# Designing a minibinder for an Akanthomyces SRPBCC domain-containing protein

Target sequence: MTSIEESITIDAPPSKVWAKLMDLESWAKWNSFVTSIELEPPFDEISVGSRQKITIQPKTDASGDAESYTNVTTSLIPERELRWRGKIFADFVFYTNHWCLLETREQQSGSEIKTVFSQGEDFGGLLAPMVSITGKMTQLKEGYARMNMDLKRAVENDI

Starting binder sequence: MERRELTFEERVKALAVIAESVKEFYKRFGPSPEEIKKSYEFFKDLEENGEFEDVLYQIVKFLN

Co-folded model of the target and the binder:
């Protein structure tokens, strides 16, 4: 199975990180990789089965076209986990499973709680190997690393 | 979403990506009669519905 993952430690409790993630309108302000996320009607909040249209900017200089995809939420555990699934054509041809995981880190005595934020993606189906063959896998991995840095900055600077 | 006609070079490159992807998939999971049948039926349906060009176009976008 072809997969990517990126993690970062954020100096904030999971509740604060989660609140930022669930504030979908804020994504356009802090997120340089997934530049918008919009619920598709009739959904007005993220929930299992909800559909979201995401727009990604795969290159930092905006020289490539933005890419939009509709994903279906498959798991939602407040302050711990968000998962969604995407596909092109049919699942057996090409699908993605994306996850975001929040883990509490309590490494110091006292009140300082941190979050290890991880996100990753599995690619499946007959054409899944094309993501590595074409170099897209590296591009996406770098994009998620960029998103993680953006999220860290946004949460820690309370913006 | 504006669609343009693919050049010959773009089509050949996209077909090569498909072939290499299928080869790598079967190398990892082994060809089974069921998987071979599913792949055949999928590409057959794409051709019959006139959708095979859409697959090539999406792969060309991956290369950009």

All structures and binding effects described here are computed predictions, untested by experiment.

## Candidate 1

Q: What happens when binder serine 21 changes to glutamate and valine 55 to methionine?

A: The candidate is predicted to bind more weakly than the starting design, which remains the running best. Binder Ser21 originally hydrogen-bonds to the backbone of target Leu126 and rests against Leu127, while binder Val55 meets target Phe89. The candidate has no reliable placement, but a charged glutamate may be awkward beside these leucines.

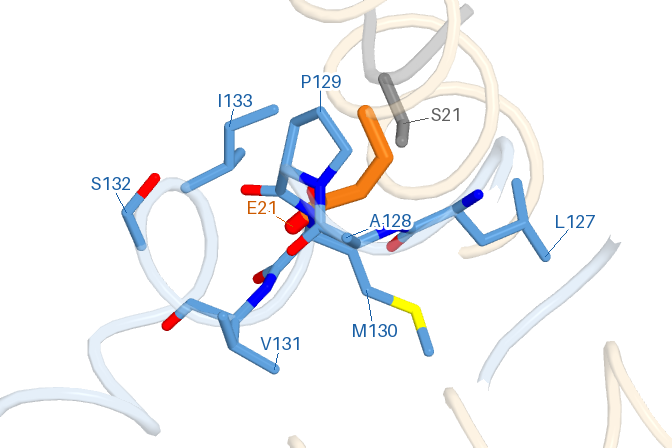
Serine 21 to glutamate, overlaid on the earlier pose near target Leu127 to Ile133, with the old side chain gray, the new one orange and target residues blue. Only one of the repeated predictions is pictured each time, with dashes for its possible hydrogen bonds; some don't hold up in repeat predictions, and the text doesn't count them.

## Candidate 2

Q: What follows from changing binder tyrosine 26 to phenylalanine and lysine 38 to alanine?

A: Predicted binding is about the same, and neither substitution is kept. Phe26 still meets target Leu126, and Ala38 still meets target Phe92. These contacts apparently need neither the tyrosine's hydroxyl nor the lysine's charge.

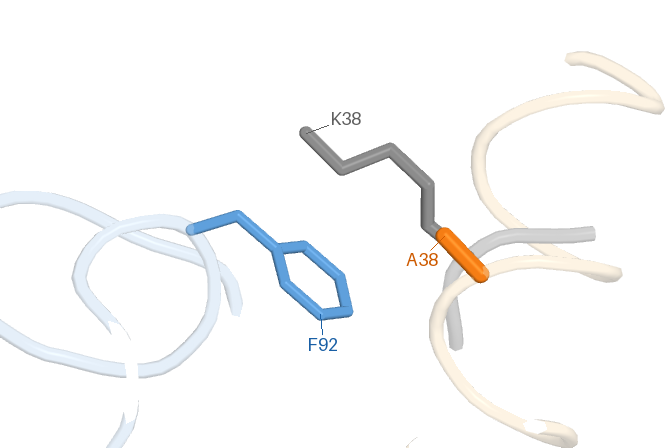
Lysine 38 to alanine beside target Phe92.

## Candidate 3

Q: How does the binder respond to serine 21 to valine and isoleucine 59 to tyrosine?

A: It is predicted to bind more weakly, so the starting design stays. The pose is uncertain, but valine cannot make serine's side-chain hydrogen bond to target Leu126. Tyrosine also adds bulk where Ile59 only grazes target Met130. Either could matter.

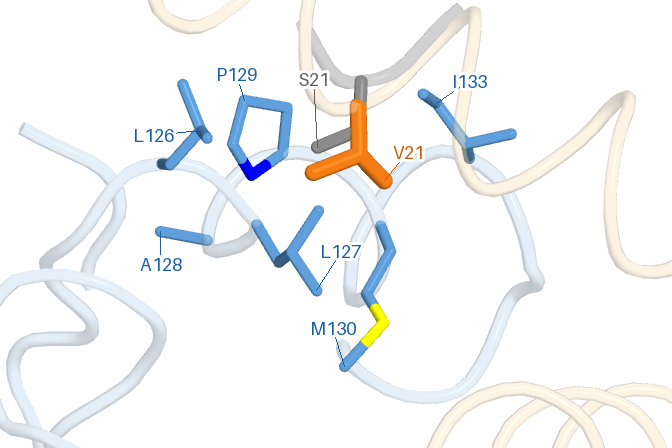
Serine 21 to valine, overlaid on the earlier pose near target Leu126 to Met130.

## Candidate 4

Q: What about binder phenylalanine 25 to tyrosine with serine 39 to threonine?

A: This pair is predicted to bind more tightly and becomes the running best. Tyr25 keeps the ring's contacts with target Gly125 and Leu126. Where Ser39 only brushes target Phe92 and Leu126, Thr39 settles against Leu126. Its extra methyl group may improve the nonpolar fit, though the substitutions' effects cannot be separated.

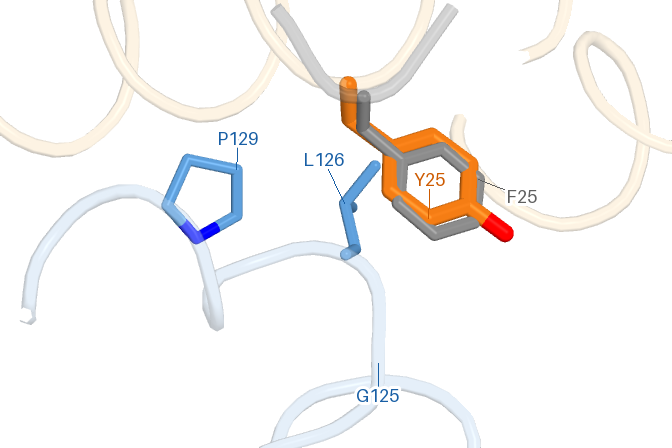
Phenylalanine 25 to tyrosine beside target Gly125, Leu126 and Pro129.

## Candidate 5

Q: What results from binder valine 22 to tyrosine and tyrosine 25 to valine?

A: The candidate is predicted to bind more weakly and is set aside. Both original residues lie against target Leu126, with Tyr25 also covering Gly125. No dependable pose emerges, but the swap may crowd position 22 while leaving too little side chain at 25.

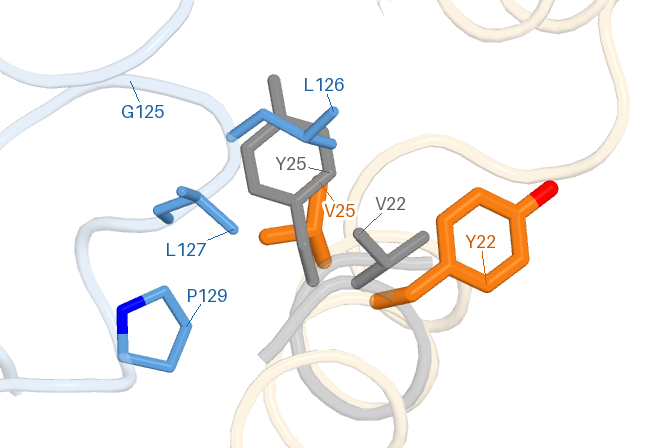
Tyrosine 25 to valine and valine 22 to tyrosine near target Gly125, Leu126, Leu127 and Pro129.

## Candidate 6

Q: How do binder serine 21 to isoleucine and glutamate 24 to asparagine compare with the running best?

A: They are predicted to bind much more weakly and are dropped. In the running best, Ser21 hydrogen-bonds to the backbone of target Leu126, Leu127 and Met130, and Glu24 leans on target Pro129. The new pose is unresolved, but isoleucine lacks the hydroxyl, and the shorter asparagine may miss the proline.

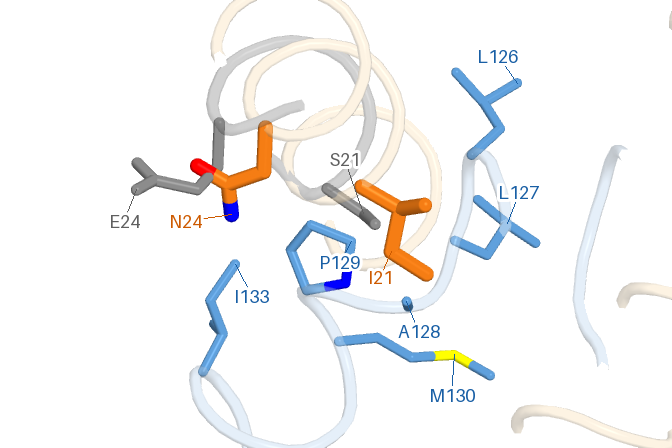
Serine 21 to isoleucine and glutamate 24 to asparagine, overlaid on the earlier pose near target Leu126 to Met130.

## Candidate 7

Q: What if binder valine 22 changes to asparagine and phenylalanine 43 to arginine?

A: The binder is predicted to bind more weakly, leaving the running best in place. Val22 sits against target Leu126, which Phe43 only skims. With the pose in doubt, one possible explanation is that polar and charged groups make poor neighbors for this leucine.

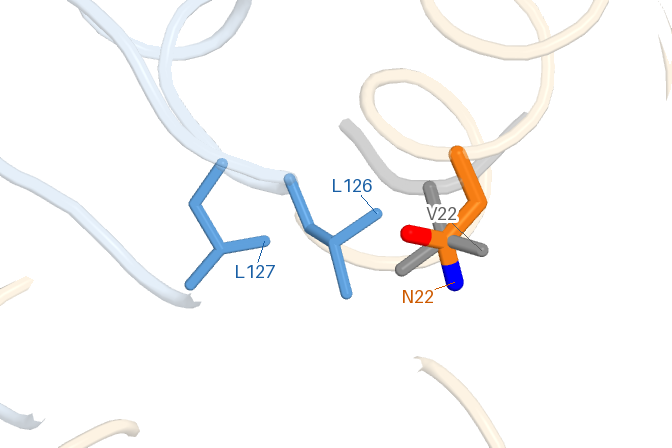
Valine 22 to asparagine near target Leu126 and Leu127.

## Candidate 8

Q: What is the effect of binder valine 22 to alanine and tyrosine 25 to phenylalanine?

A: This version is predicted to bind more weakly and is not kept. Both positions still meet target Leu126, Phe25 retains target Gly125, and binder Ser21 gains packing against target Met130. The contacts do not explain the decline, although alanine offers less nonpolar surface than valine.

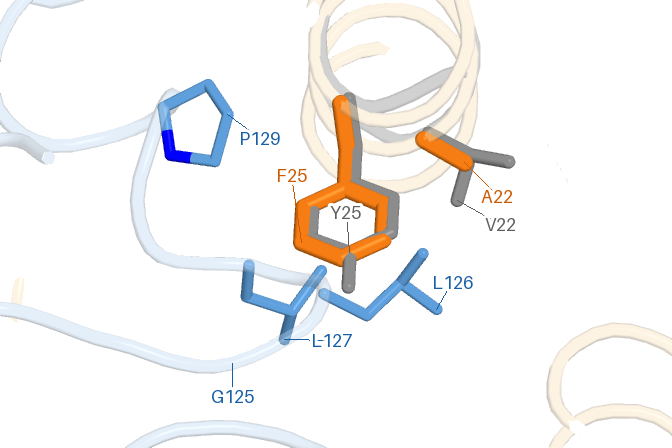
Tyrosine 25 to phenylalanine and valine 22 to alanine near target Gly125, Leu126, Leu127 and Pro129.

## Candidate 9

Q: How does the binder fare with tyrosine 25 to aspartate and phenylalanine 62 to histidine?

A: It is predicted to bind much more weakly, and both substitutions are discarded. Tyr25 covers target Gly125 and Leu126, while Phe62 nestles among target Phe94, Met130, Val131 and Lys136. The candidate cannot be placed reliably, but smaller, more polar side chains probably suit these largely nonpolar sites poorly.

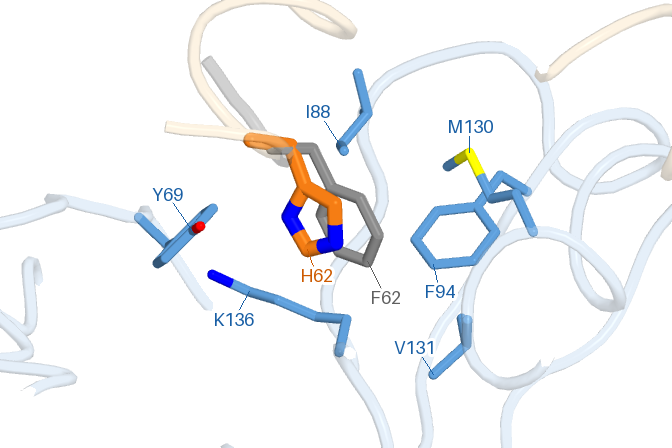
Phenylalanine 62 to histidine, overlaid on the earlier pose near target Phe94, Met130, Val131 and Lys136.

## Candidate 10

Q: What comes of binder serine 21 to glutamine and glutamate 24 to isoleucine?

A: The pair is predicted to bind much more weakly, so the running best stands. The pose is unclear. Glutamine can form hydrogen bonds but may be too long for serine's place against the target backbone. Isoleucine could also disturb the contact between binder Glu24 and target Pro129.

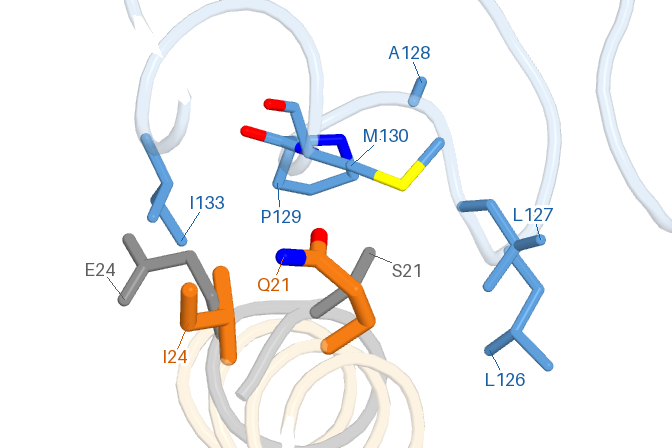
Serine 21 to glutamine and glutamate 24 to isoleucine near target Leu126 to Met130.

## Candidate 11

Q: What happens with binder phenylalanine 43 to isoleucine and phenylalanine 62 to glutamate?

A: Much weaker binding is predicted, and neither is retained. Phe43 has only a glancing contact with target Leu126, whereas Phe62 is surrounded by target Phe94, Met130, Val131 and Lys136. There is no trustworthy pose, but burying a charge at 62 could be costly even with that lysine nearby.

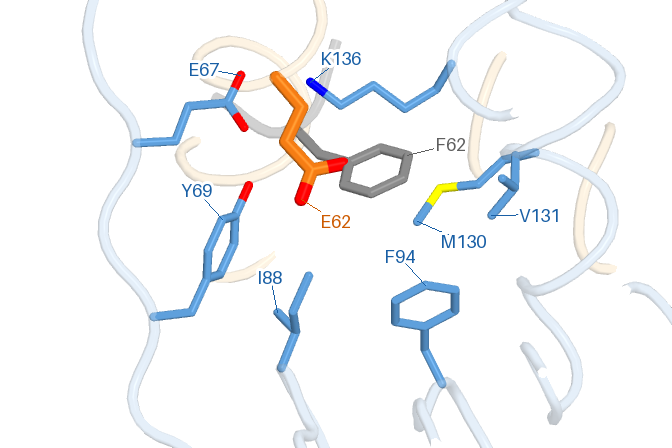
Phenylalanine 62 to glutamate, overlaid on the earlier pose near target Phe94, Met130, Val131 and Lys136.

## Candidate 12

Q: What about binder serine 21 to tryptophan with asparagine 64 to histidine?

A: This candidate is predicted to bind much more weakly and is dropped. Asn64, at the binder's tip, only brushes target Asp65, Glu67, Lys136 and Gln139. Although the pose is uncertain, tryptophan seems too bulky for Ser21's close approach to the target backbone.

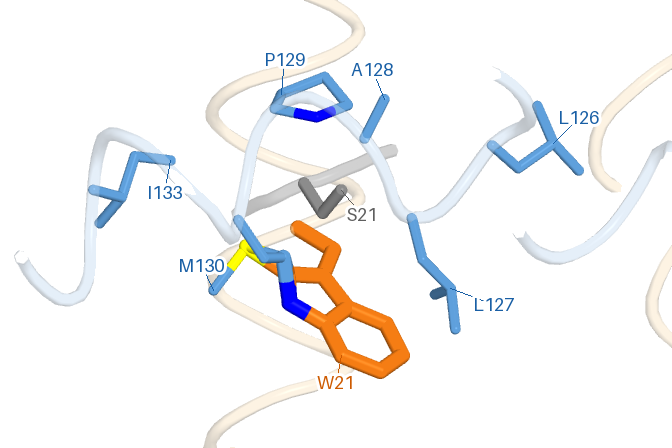
Serine 21 to tryptophan near target Leu126 to Met130 and Ile133.

## Candidate 13

Q: What follows from binder valine 22 to isoleucine and lysine 38 to arginine?

A: The binder is predicted to bind more tightly, and both substitutions enter the running best. The partners are unchanged, target Leu126 for position 22 and target Phe92 for 38, so the contacts leave the gain unexplained. Isoleucine may fill space better, or arginine's flat, charged end may suit the aromatic ring.

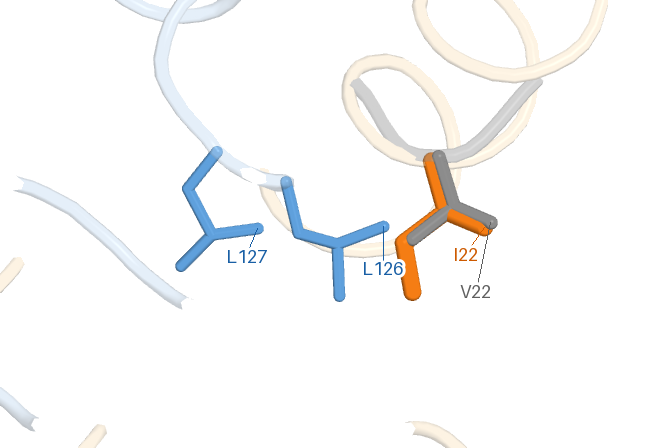
Valine 22 to isoleucine near target Leu126 and Leu127.

## Candidate 14

Q: How does the binder respond to tyrosine 26 to leucine and phenylalanine 62 to leucine?

A: It is predicted to bind more weakly, so both rings stay. Leu26 loses steady contact with target Leu126. Leu62 keeps target Met130 and Lys136 but loses Ile88, Phe94 and Val131, along with the hydrogen bond from its own backbone to Lys136. Nonpolar character alone seems insufficient without a ring's reach.

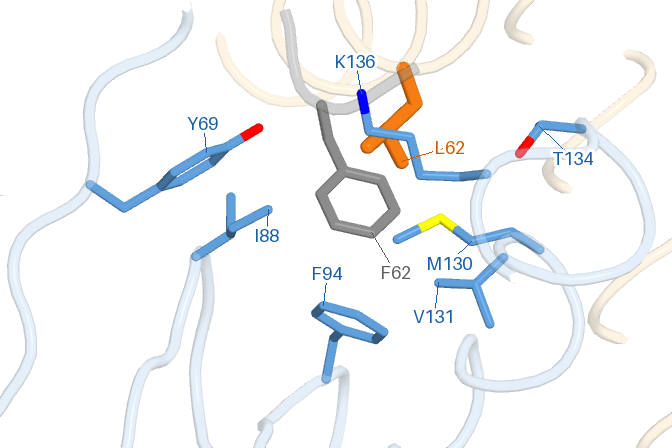
Phenylalanine 62 to leucine near target Ile88, Phe94, Met130, Val131 and Lys136.

## Candidate 15

Q: What results from binder arginine 11 to lysine and valine 55 to phenylalanine?

A: The pair is predicted to bind much more tightly and becomes the running best. Val55 meets only target Phe89, whereas Phe55 also reaches Ile88, Val93 and Leu127. Position 11 has no lasting target contact either way, so the ring is the likelier cause, though it is not tested alone.

Elsewhere, binder Ile18, Ser21 and Leu46 gain contacts with target Leu127, Pro129 and Phe89, respectively. Binder Ser21 loses its hydrogen bond to target Leu127, and binder Gln58 eases off target Phe89.

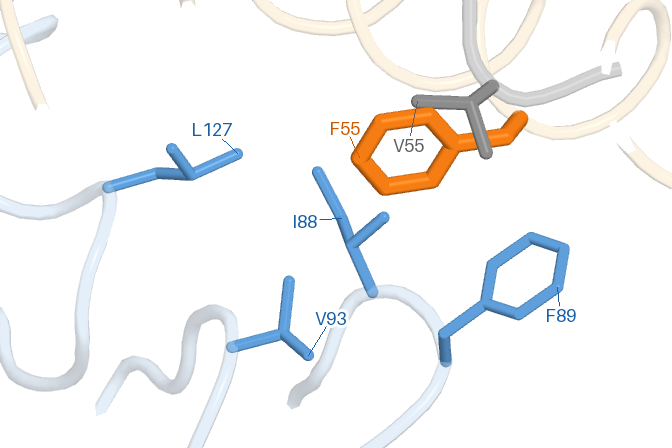
Valine 55 to phenylalanine among target Ile88, Phe89, Val93 and Leu127.

## Candidate 16

Q: What if binder glutamate 35 changes to valine and lysine 61 to arginine?

A: Predicted binding hardly changes, and neither is kept. Val35 gains a faint contact with target Phe92. Lys61 lies against target Glu67 and Tyr69 and hydrogen-bonds with Ser68 and Tyr69, whereas Arg61 only skims this stretch. Gains elsewhere, including a backbone hydrogen bond from binder Asn64 to target Gln139, may offset the losses.

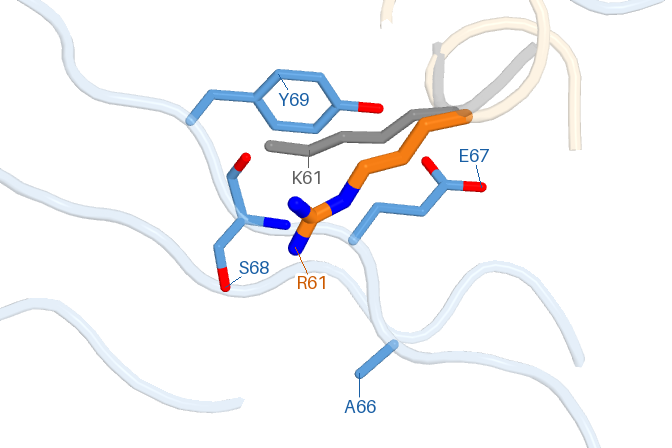
Lysine 61 to arginine beside target Ala66 to Tyr69.

## Candidate 17

Q: What is the effect of binder arginine 3 to tyrosine and glutamine 58 to glutamate?

A: The candidate is predicted to bind about as tightly as the running best, which stays. Position 3 has no persistent target contact, and 58 only grazes target Ile88 and Phe89 with either residue. Such peripheral positions probably tolerate changes in charge.

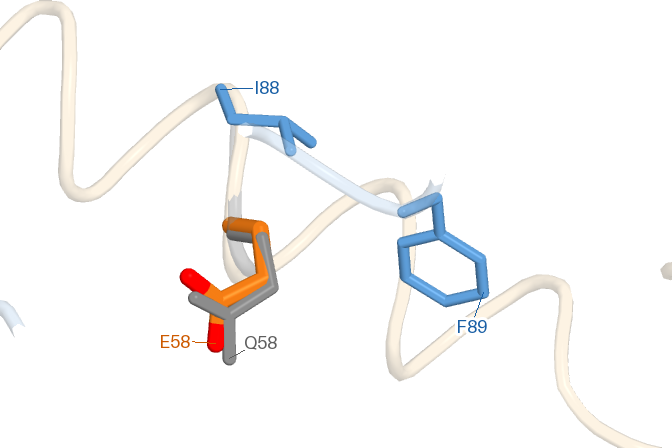
Glutamine 58 to glutamate near target Ile88 and Phe89.

## Candidate 18

Q: How does the binder fare with isoleucine 22 to phenylalanine and phenylalanine 55 to isoleucine?

A: It is predicted to bind more weakly, and the pair is set aside. Phe22 reaches target Leu127 as well as Leu126, but Ile55 keeps only target Phe89, giving up Ile88, Val93 and Leu127. Neighboring contacts shift too. The added ring at 22 apparently does not make up for the one lost at 55.

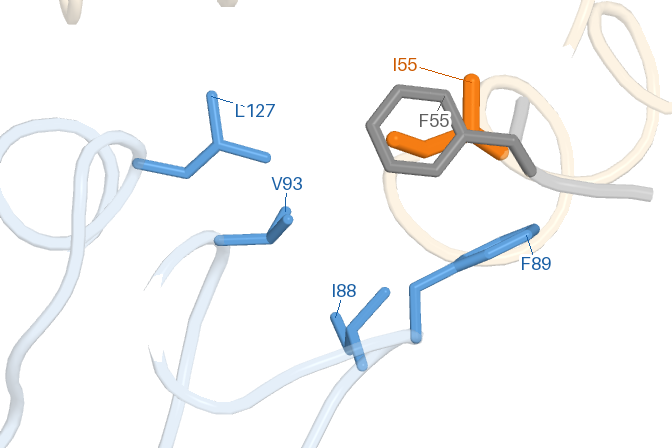
Phenylalanine 55 to isoleucine near target Ile88, Phe89, Val93 and Leu127.

## Candidate 19

Q: What comes of binder leucine 46 to arginine and leucine 63 to tyrosine?

A: This version is predicted to bind more weakly and is not kept. Arg46 loses the leucine's contact with target Phe89, and Tyr63 keeps target Thr134 but loses Met130. Binder Ile18 and Phe55 also lose target Leu127 and Ile88, respectively, suggesting looser nonpolar packing.

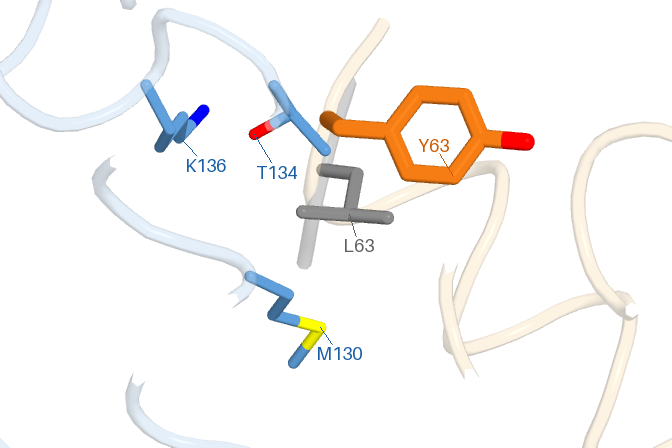
Leucine 63 to tyrosine near target Met130, Thr134 and Lys136.

## What the predictions favor

Candidate 15 is the best overall. It has a confidently modeled interface and is predicted to bind much more tightly than the starting design. It carries Lys11, Ile22, Tyr25, Arg38, Thr39 and Phe55.

Final binder sequence: MERRELTFEEKVKALAVIAESIKEYYKRFGPSPEEIKRTYEFFKDLEENGEFEDFLYQIVKFLN

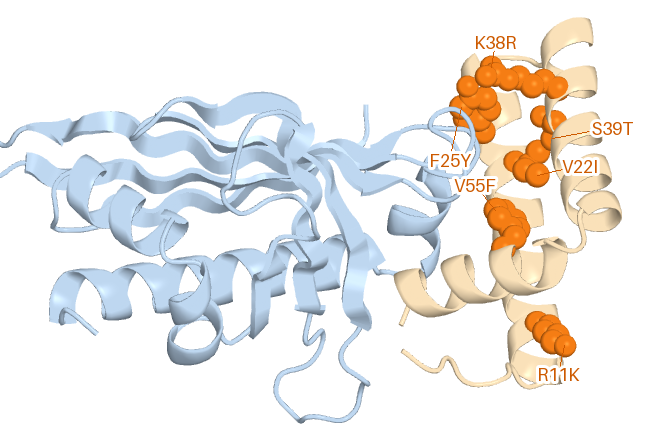
The final complex, with the target pale blue, the binder pale orange and side chains that differ from the start as orange spheres.

Because the substitutions come in pairs, preferences at single positions are inferences. The predictions favor covering the target's nonpolar surface around Ile88 to Phe94 and Leu126 to Val131. The binder's third helix does this with phenylalanines at 55 and 62, supported by Leu63 and, from the second helix, Phe42 and Leu46.

In the binder's first helix, they favor a small hydroxyl-bearing serine at 21 to hydrogen-bond with the target backbone. Around target Leu126, they favor a medium-sized branched side chain at binder position 22 and aromatic rings at 25 and 26. Binder positions 3, 35, 38, 58 and 61 appear more tolerant.

The predictions argue against enlarging binder Ser21, shrinking the rings at 25, 55 or 62, or placing polar or charged side chains at 22, 46 or 62.